Researcher: Which surface does the binder cover? The target is the N-terminal domain of a beta-ketoacyl synthase from Gammaproteobacteria, and the design is a 68-residue minibinder.

Target sequence: MMNLLLEDWLAWSAEKMDFALDSRHDLSQREGPEPPLPAMLRRRLDSTGRAVCDALSLLDPEHQYPVVHASRHGDVKSSLAMLQALAEQQPLSPAKFSMSVHNAVLGVHSISRKNTRSMQALAACGHELDAMLLEAAGYLLEGHAAVLAVFSDSDLPAAYQQQSAGPEAAACVALRLSRDRGRALQASAGEAPAQPAPLDVARWLAHGGELQAQQRWSLA

Starting design: HHHFPVIRTNVDQYNSQTQSFRDELKRSGNGTISKEELRRFMKLSPAPALSDEEFDSLYDAVAERQRR

Structure prediction before any mutation:
Amino acid sequence: MMNLLLEDWLAWSAEKMDFALDSRHDLSQREGPEPPLPAMLRRRLDSTGRAVCDALSLLDPEHQYPVVHASRHGDVKSSLAMLQALAEQQPLSPAKFSMSVHNAVLGVHSISRKNTRSMQALAACGHELDAMLLEAAGYLLEGHAAVLAVFSDSDLPAAYQQQSAGPEAAACVALRLSRDRGRALQASAGEAPAQPAPLDVARWLAHGGELQAQQRWSLA
Amino acid sequence: HHHFPVIRTNVDQYNSQTQSFRDELKRSGNGTISKEELRRFMKLSPAPALSDEEFDSLYDAVAERQRR
């Protein structure tokens, strides 16, 4: 496995986390430059999207690294609003549409930061962590010194009946991954694949040990 | 390079997607579009937020609520 080193990370949740988290890794307590978003752009985002953008800015203050954003559902609330307007035969909102696409949060971040580095959004049907880390490793292999990887989910609306588990709070975990600095992320074959959510990753980073996803991840 | 659906995002790509949607609303003349046209626009990325089944289920749930 190539060097995929965790140099820094931040976690955020809309509700109180059920585990201890060092203040320097808690987005709500992390000190740094002012949030980057102009008020007009910030108003377009939900709290999760704002957390993603704020974490990216704190982890990359000079806006110089490529970004991978993993999210299983994107902005389901904006999608639902569009479907409601259509069913009610009301005019559709271009602004709502622009926030319903899977790359919308990164689109807003790109505008606010004038960052010309590659920025990718992905979904992988529950395998977001593995897909995100593999994509990040690809950027390091291409010669980038670091890459930002952020994994987030928003709350699911009540109308979205596909999820049987109670809704997990909206959350994100953002990573600065480096070729040269940090603790090594290592993968091994696991026996029982799992689909960790962003808070599962944050809990793992806070307490150590291993995290089962498609692969079993450990931090040296 | 990529095995998973990946959306490459930048200012031009994001703005282009939004502009295409605005143009379609103008063409319709009434600020709306068909269900199938909306499905197409919501799948502009290779990793859409909703599968076809999820899209249909949410639309049906909302349409059912509307009729009450």

Modeller: It covers a largely helical surface with exposed hydrophobic side chains, including the target's M82, L83, L86, L92, P94 and F97, and reaches I111 and Y160. The structures are computed, and each swap's effect is inferred from a predicted interface score, not measured. Each trial is compared with the best design so far. Swaps are always in the binder, and every residue we number above 68 is the target's.

Researcher: What does R22->H/Q66->R do?

Modeller: R22 in the first helix grazes the target's P94, and Q66 in the third rests against E88. The pair is inferior by the score. The model cannot place this binder reliably, so neither swap can be singled out, and an arginine near an acidic residue evidently guarantees nothing.

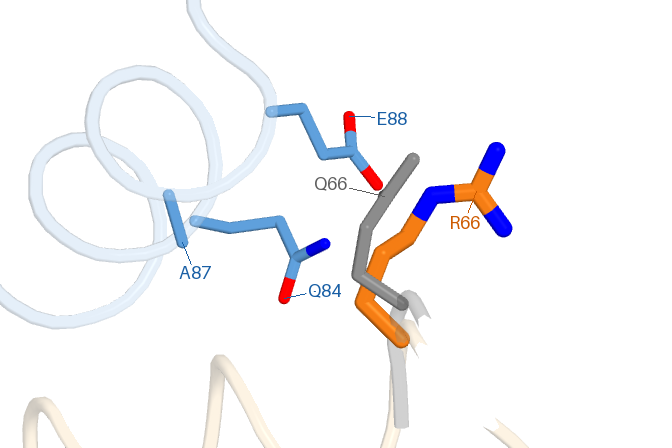
Q66->R near the target's Q84, A87 and E88, with the old side chain gray, the new one orange and target residues blue. Each close-up shows one of several predicted models, with close polar atoms joined by dashes; the text goes by what most predictions agree on, which may be fewer bonds.

Researcher: And Y14->N/A63->F?

Modeller: Y14, in the first helix, hydrogen-bonds to the target's S98 and lies against V101, A104 and G107. A63, in the third, just reaches A87. This is a predicted loss, with no dependable pose. Asparagine may offer too little nonpolar surface, or phenylalanine too much bulk.

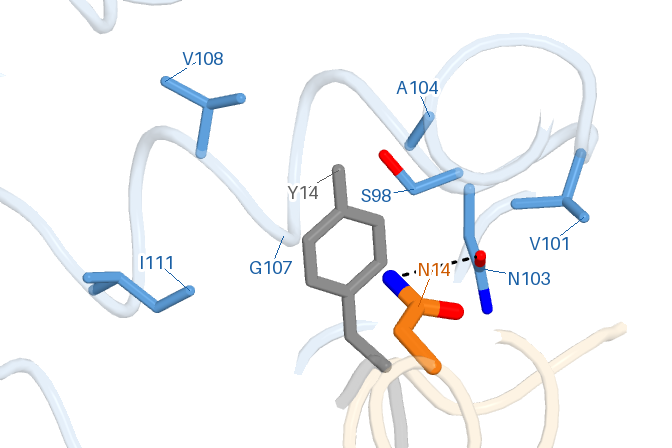
Y14->N near the target's S98, V101, A104 and G107.

Researcher: What about Y14->I alone?

Modeller: Replacing the tyrosine that bonds to S98 leaves the score about level. Isoleucine gives up those hydrogen bonds but still touches V101 and A104, while the binder's R8 and A49 pick up E135 and Y160. Nonpolar contact may suffice here, though those other adjustments could be compensating. Tyrosine stays.

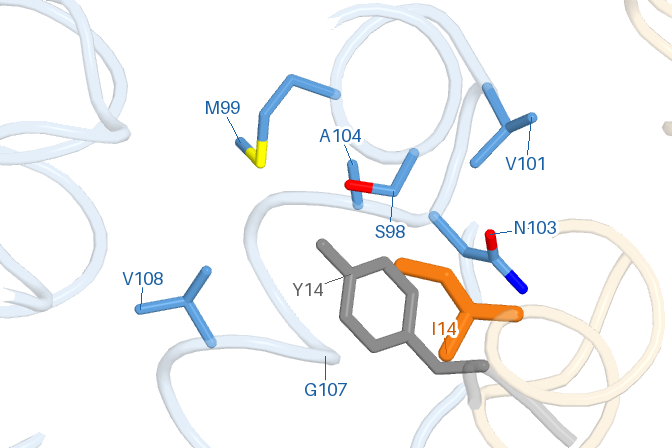
Y14->I near the target's S98, V101 and A104.

Researcher: How does N15->S fare?

Modeller: N15 sits in the first helix without a lasting target contact. The prediction is essentially unchanged. Serine makes no lasting contact either, which probably explains the tolerance, and the swap is not kept.

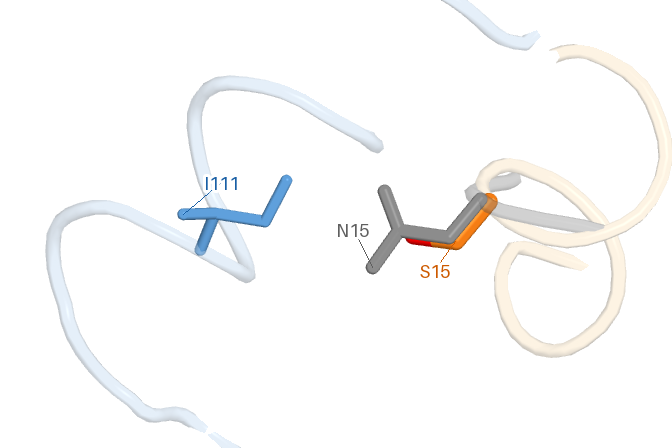
N15->S with the target's I111.

Researcher: What happens with V11->R/E54->S?

Modeller: V11, in a loop, touches the target's S110 and I111, and E54, in the third helix, hydrogen-bonds to Y160. There is no clear predicted gain or loss. Arginine still meets I111, perhaps through its aliphatic stem, while serine only skims Y160. That hydrogen bond looks dispensable, but the starting design remains the best so far.

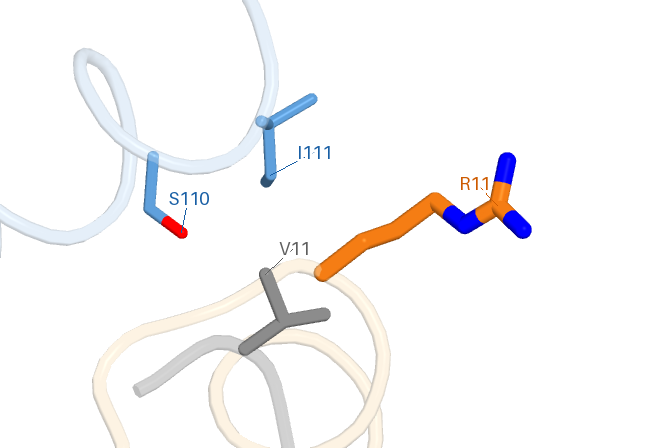
V11->R beside the target's S110 and I111.

Researcher: And L25->D/S57->T?

Modeller: L25, in the first helix, nestles against the target's L92 and P94, while S57, in the third, has no regular partner. Together the swaps are predicted to destabilize the complex greatly, and no reliable pose emerges. A charge against that nonpolar patch is the likelier cause, although this trial does not isolate it.

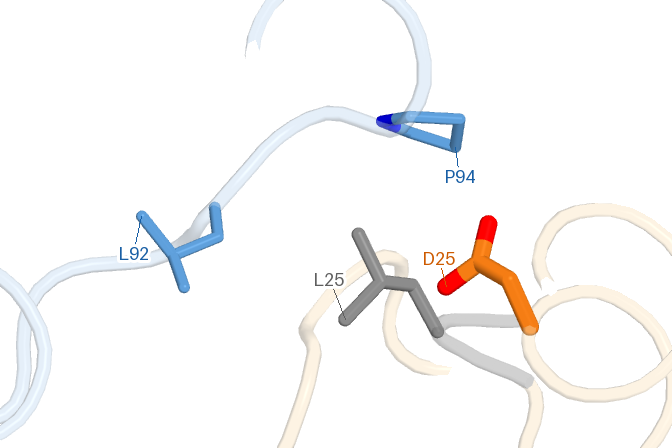
L25->D beside the target's L92 and P94.

Researcher: What does Q17->Y do?

Modeller: Q17, in the first helix, brushes the target's F97, V101 and N103. The score hardly moves. Tyrosine settles against F97 and V101, so there seems to be room for a ring, but the closer contact brings no predicted benefit and is not kept.

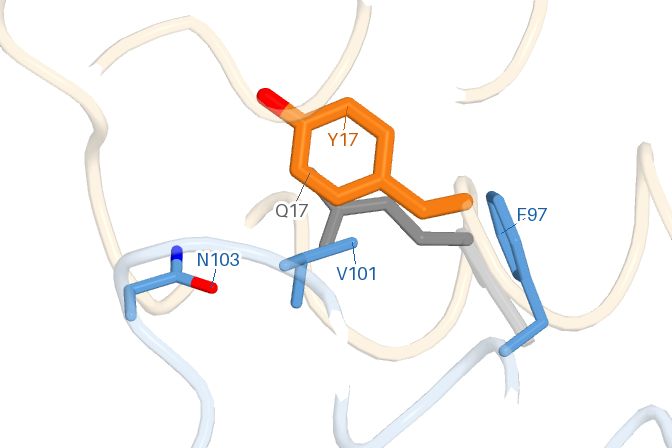
Q17->Y near the target's F97, V101 and N103.

Researcher: How about L38->V?

Modeller: L38, in the second helix, presses against the target's M82 and L86. Valine gives a large predicted loss and an uncertain placement. Being shorter and branched next to the backbone, it may fail to reach those residues, and it generally suits a helix less well.

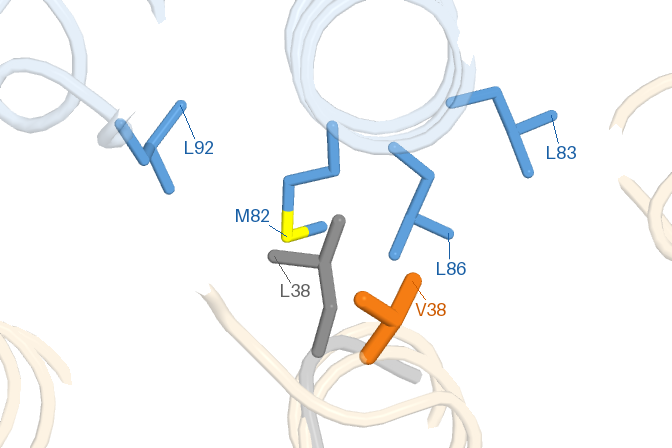
L38->V near the target's M82, L83, L86 and L92.

Researcher: And L25->F?

Modeller: This replaces the leucine against L92 and P94, with nothing else changed. It is inferior by the score, and the model finds no trustworthy pose. Hydrophobicity alone seems insufficient here, perhaps because the space fits leucine better than a rigid ring.

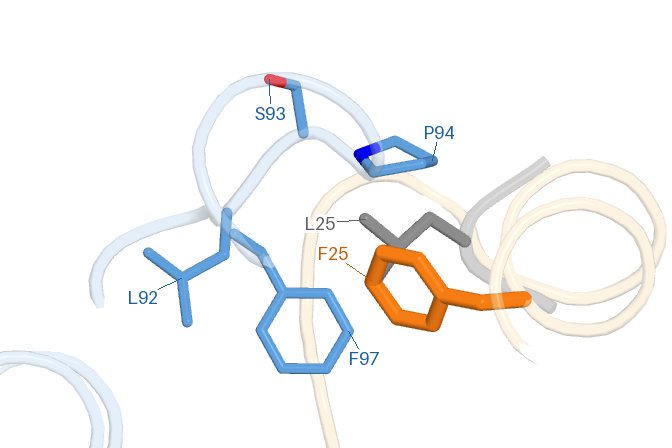
L25->F near the target's L92, P94 and F97.

Researcher: What does M42->Y do?

Modeller: M42, in the second helix, touches the target's S79. The swap is a large predicted gain and becomes the best design so far. Tyrosine lies against F97 and hydrogen-bonds to S100, plausibly because a ring with a polar tip suits that mixed surface. The following binder loop engages too: P46 forms a backbone hydrogen bond with H102, and P48 meets H73 and H102.

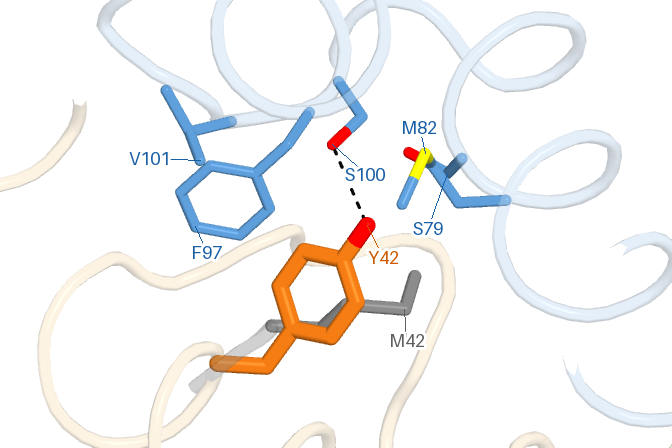
M42->Y near the target's S79, F97 and S100.

Researcher: With Y42 in place, what about K35->L/E54->Q?

Modeller: K35, in the second helix, leans on the target's L86. E54 hydrogen-bonds to Y160 and also touches Q163. The pair is predicted to stabilize the complex, so both join Y42 in the best design so far. Leucine keeps the L86 contact and is a natural nonpolar partner, while glutamine only grazes Y160 and Q163. Farther off, the binder's V6 pairs its backbone with A123 and touches C125, and I7 meets H102. Neither swap can take the credit alone.

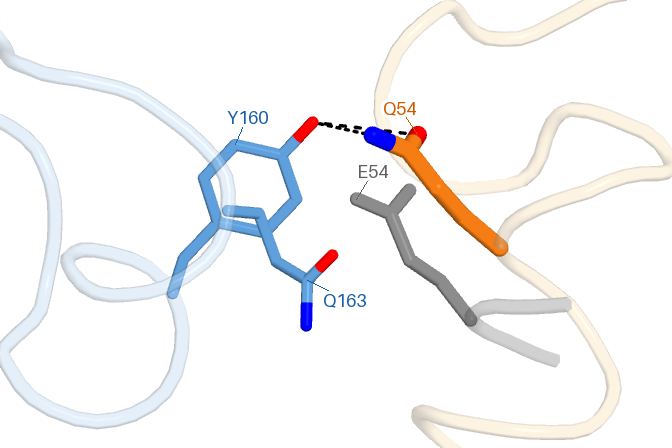
E54->Q beside the target's Y160 and Q163.

Researcher: How does T9->S fare?

Modeller: T9, in the binder's strand, touches the target's H102, hydrogen-bonds to N103 and pairs its backbone with A121. Serine is inferior by the score. The A121 pairing survives, but the N103 hydrogen bond and H102 contact go, along with the recent V6 and I7 contacts. Threonine's methyl group may help seat the strand.

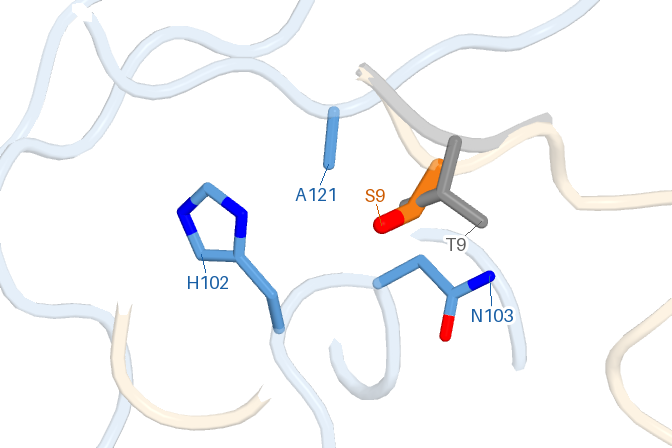
T9->S near the target's H102, N103 and A121.

Researcher: And H3->R/Q66->N?

Modeller: H3, near the binder's N-terminus, rests on the target's L134 and Q214, and Q66 on E88. A predicted loss follows. Asparagine still reaches E88, but arginine finds no stable partner, and those V6 and I7 contacts disappear. That points tentatively to position 3.

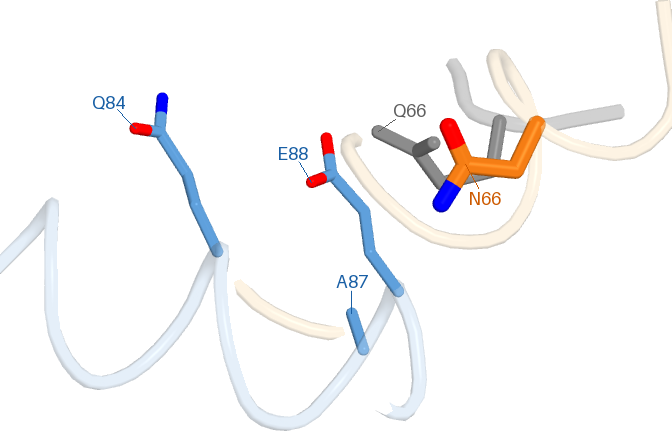
Q66->N near the target's Q84, A87 and E88.

Researcher: What comes of R8->I/Y14->Q?

Modeller: R8, in the strand, touches the target's Q120 and forms a salt bridge with E135. Y14 still sits among S98, V101, A104 and G107. This version is far inferior by the score. Isoleucine touches Q120 and L122 but cannot make the salt bridge, and glutamine leaves tyrosine's patch to hydrogen-bond with N103. Either change could be responsible.

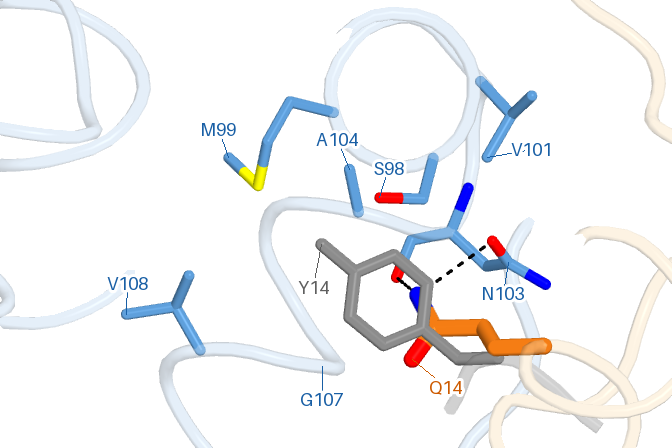
Y14->Q near the target's S98, V101, N103 and A104.

Researcher: What about Y42->W?

Modeller: Y42 lies against the target's F97 and hydrogen-bonds to S100. Tryptophan is predicted to destabilize the complex substantially. It keeps both interactions and adds S79, M82 and L83, so its own contacts do not explain the result. The V6 and I7 contacts are lost, and the larger ring may shift the binder enough to unsettle its strand.

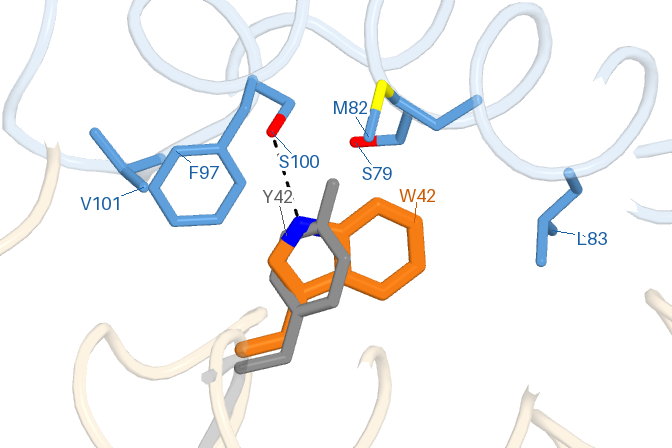
Y42->W near the target's S79, M82, L83, F97 and S100.

Researcher: And R8->K/L25->I?

Modeller: R8 meets the target's Q120 and E135, and L25 meets L92 and P94. The predicted loss is large. Lysine preserves the E135 salt bridge but loses Q120, isoleucine keeps both of leucine's partners, and the V6 and I7 contacts again vanish. Precise shape may matter beyond charge and hydrophobicity, though we cannot say at which position.

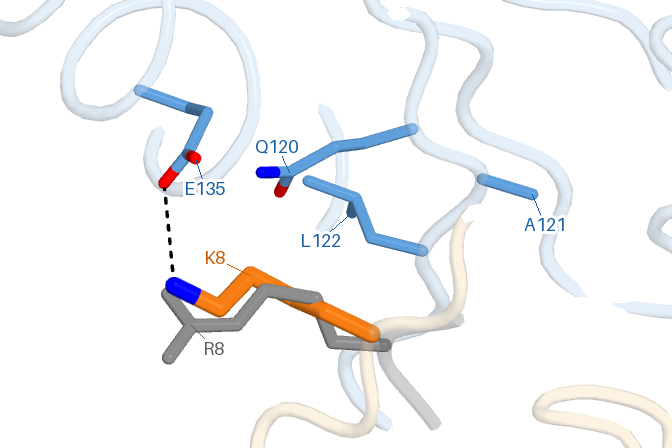
R8->K near the target's Q120, L122 and E135.

Researcher: What does A63->N do?

Modeller: A63 makes only a glancing contact with the target's A87. Asparagine is inferior by the score. It has no consistent target contact, and the distant V6 and I7 contacts go. Local contacts explain little here, although asparagine generally favors a helix less than alanine does.

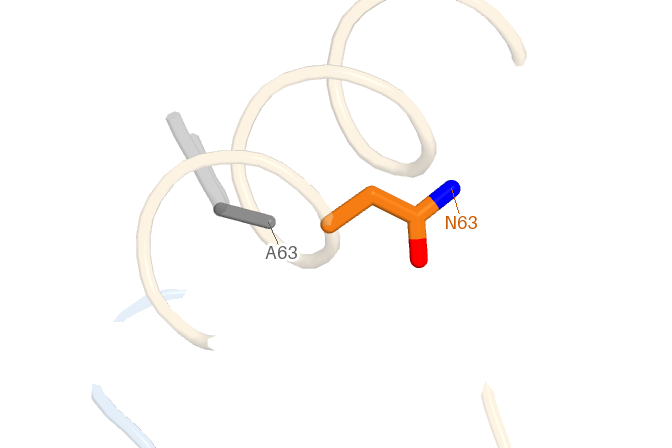
A63->N, with the old binder laid onto the new pose and no target residue near enough to be drawn.

Researcher: And Y14->E/P46->Q?

Modeller: Y14 bonds to the backbone of the target's S98 and covers V101, A104 and G107. P46, in the loop after the second helix, has a backbone hydrogen bond with H102. The result is a large predicted loss. Glutamate holds no target contact, while glutamine trades H102 for hydrogen bonds to S79 and S100. A charge probably suits the patch around position 14 poorly, and removing proline may loosen the loop, but the effects cannot be separated.

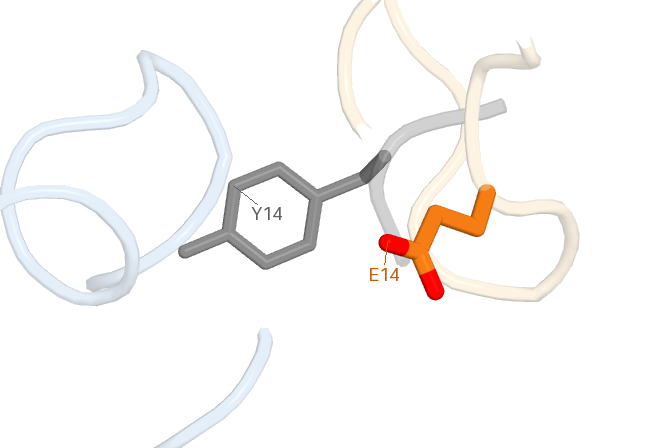
Y14->E, with the old binder laid onto the new pose and no target residue near enough to be drawn.

Researcher: Which design is best overall?

Modeller: The one carrying K35->L/M42->Y/E54->Q. It is far superior to the start by the score, and its interface is confidently predicted, though whether it really binds is unknown.

Final design: HHHFPVIRTNVDQYNSQTQSFRDELKRSGNGTISLEELRRFYKLSPAPALSDEQFDSLYDAVAERQRR

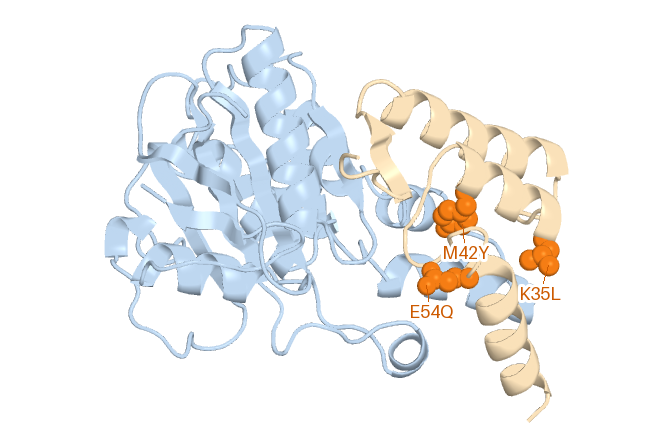
The whole final complex, with the target pale blue, the binder pale orange and side chains that differ from the start as orange spheres.

Researcher: So what does this target want from a binder?

Modeller: The predictions favor nonpolar side chains of the right shape over the target's hydrophobic surface: the binder's L25 against L92 and P94, and L38 against L86. F21, F41, F55 and Y59 also cover this face, though no trial varies them. The clearest single gain comes from tyrosine at 42, which combines contact with F97 and a hydrogen bond to S100. Leucine at 35 and glutamine at 54 are supported only as a pair.

They also favor a binder strand paired with the target's backbone at A121 and A123, with threonine at 9 bonding to N103 and, less certainly, arginine at 8 facing E135. Position 14 appears to need nonpolar bulk: isoleucine matches tyrosine in the starting design, whereas polar replacements, always accompanied by another swap, give predicted losses. Positions 15 and 17 tolerate the swaps tried.

The predictions argue against phenylalanine or, probably, a charge at 25, valine at 38, tryptophan at 42, serine at 9 and asparagine at 63. They also caution against judging a swap by its nearest neighbors alone, since added local contacts can coincide with a less well seated strand and a weaker predicted complex.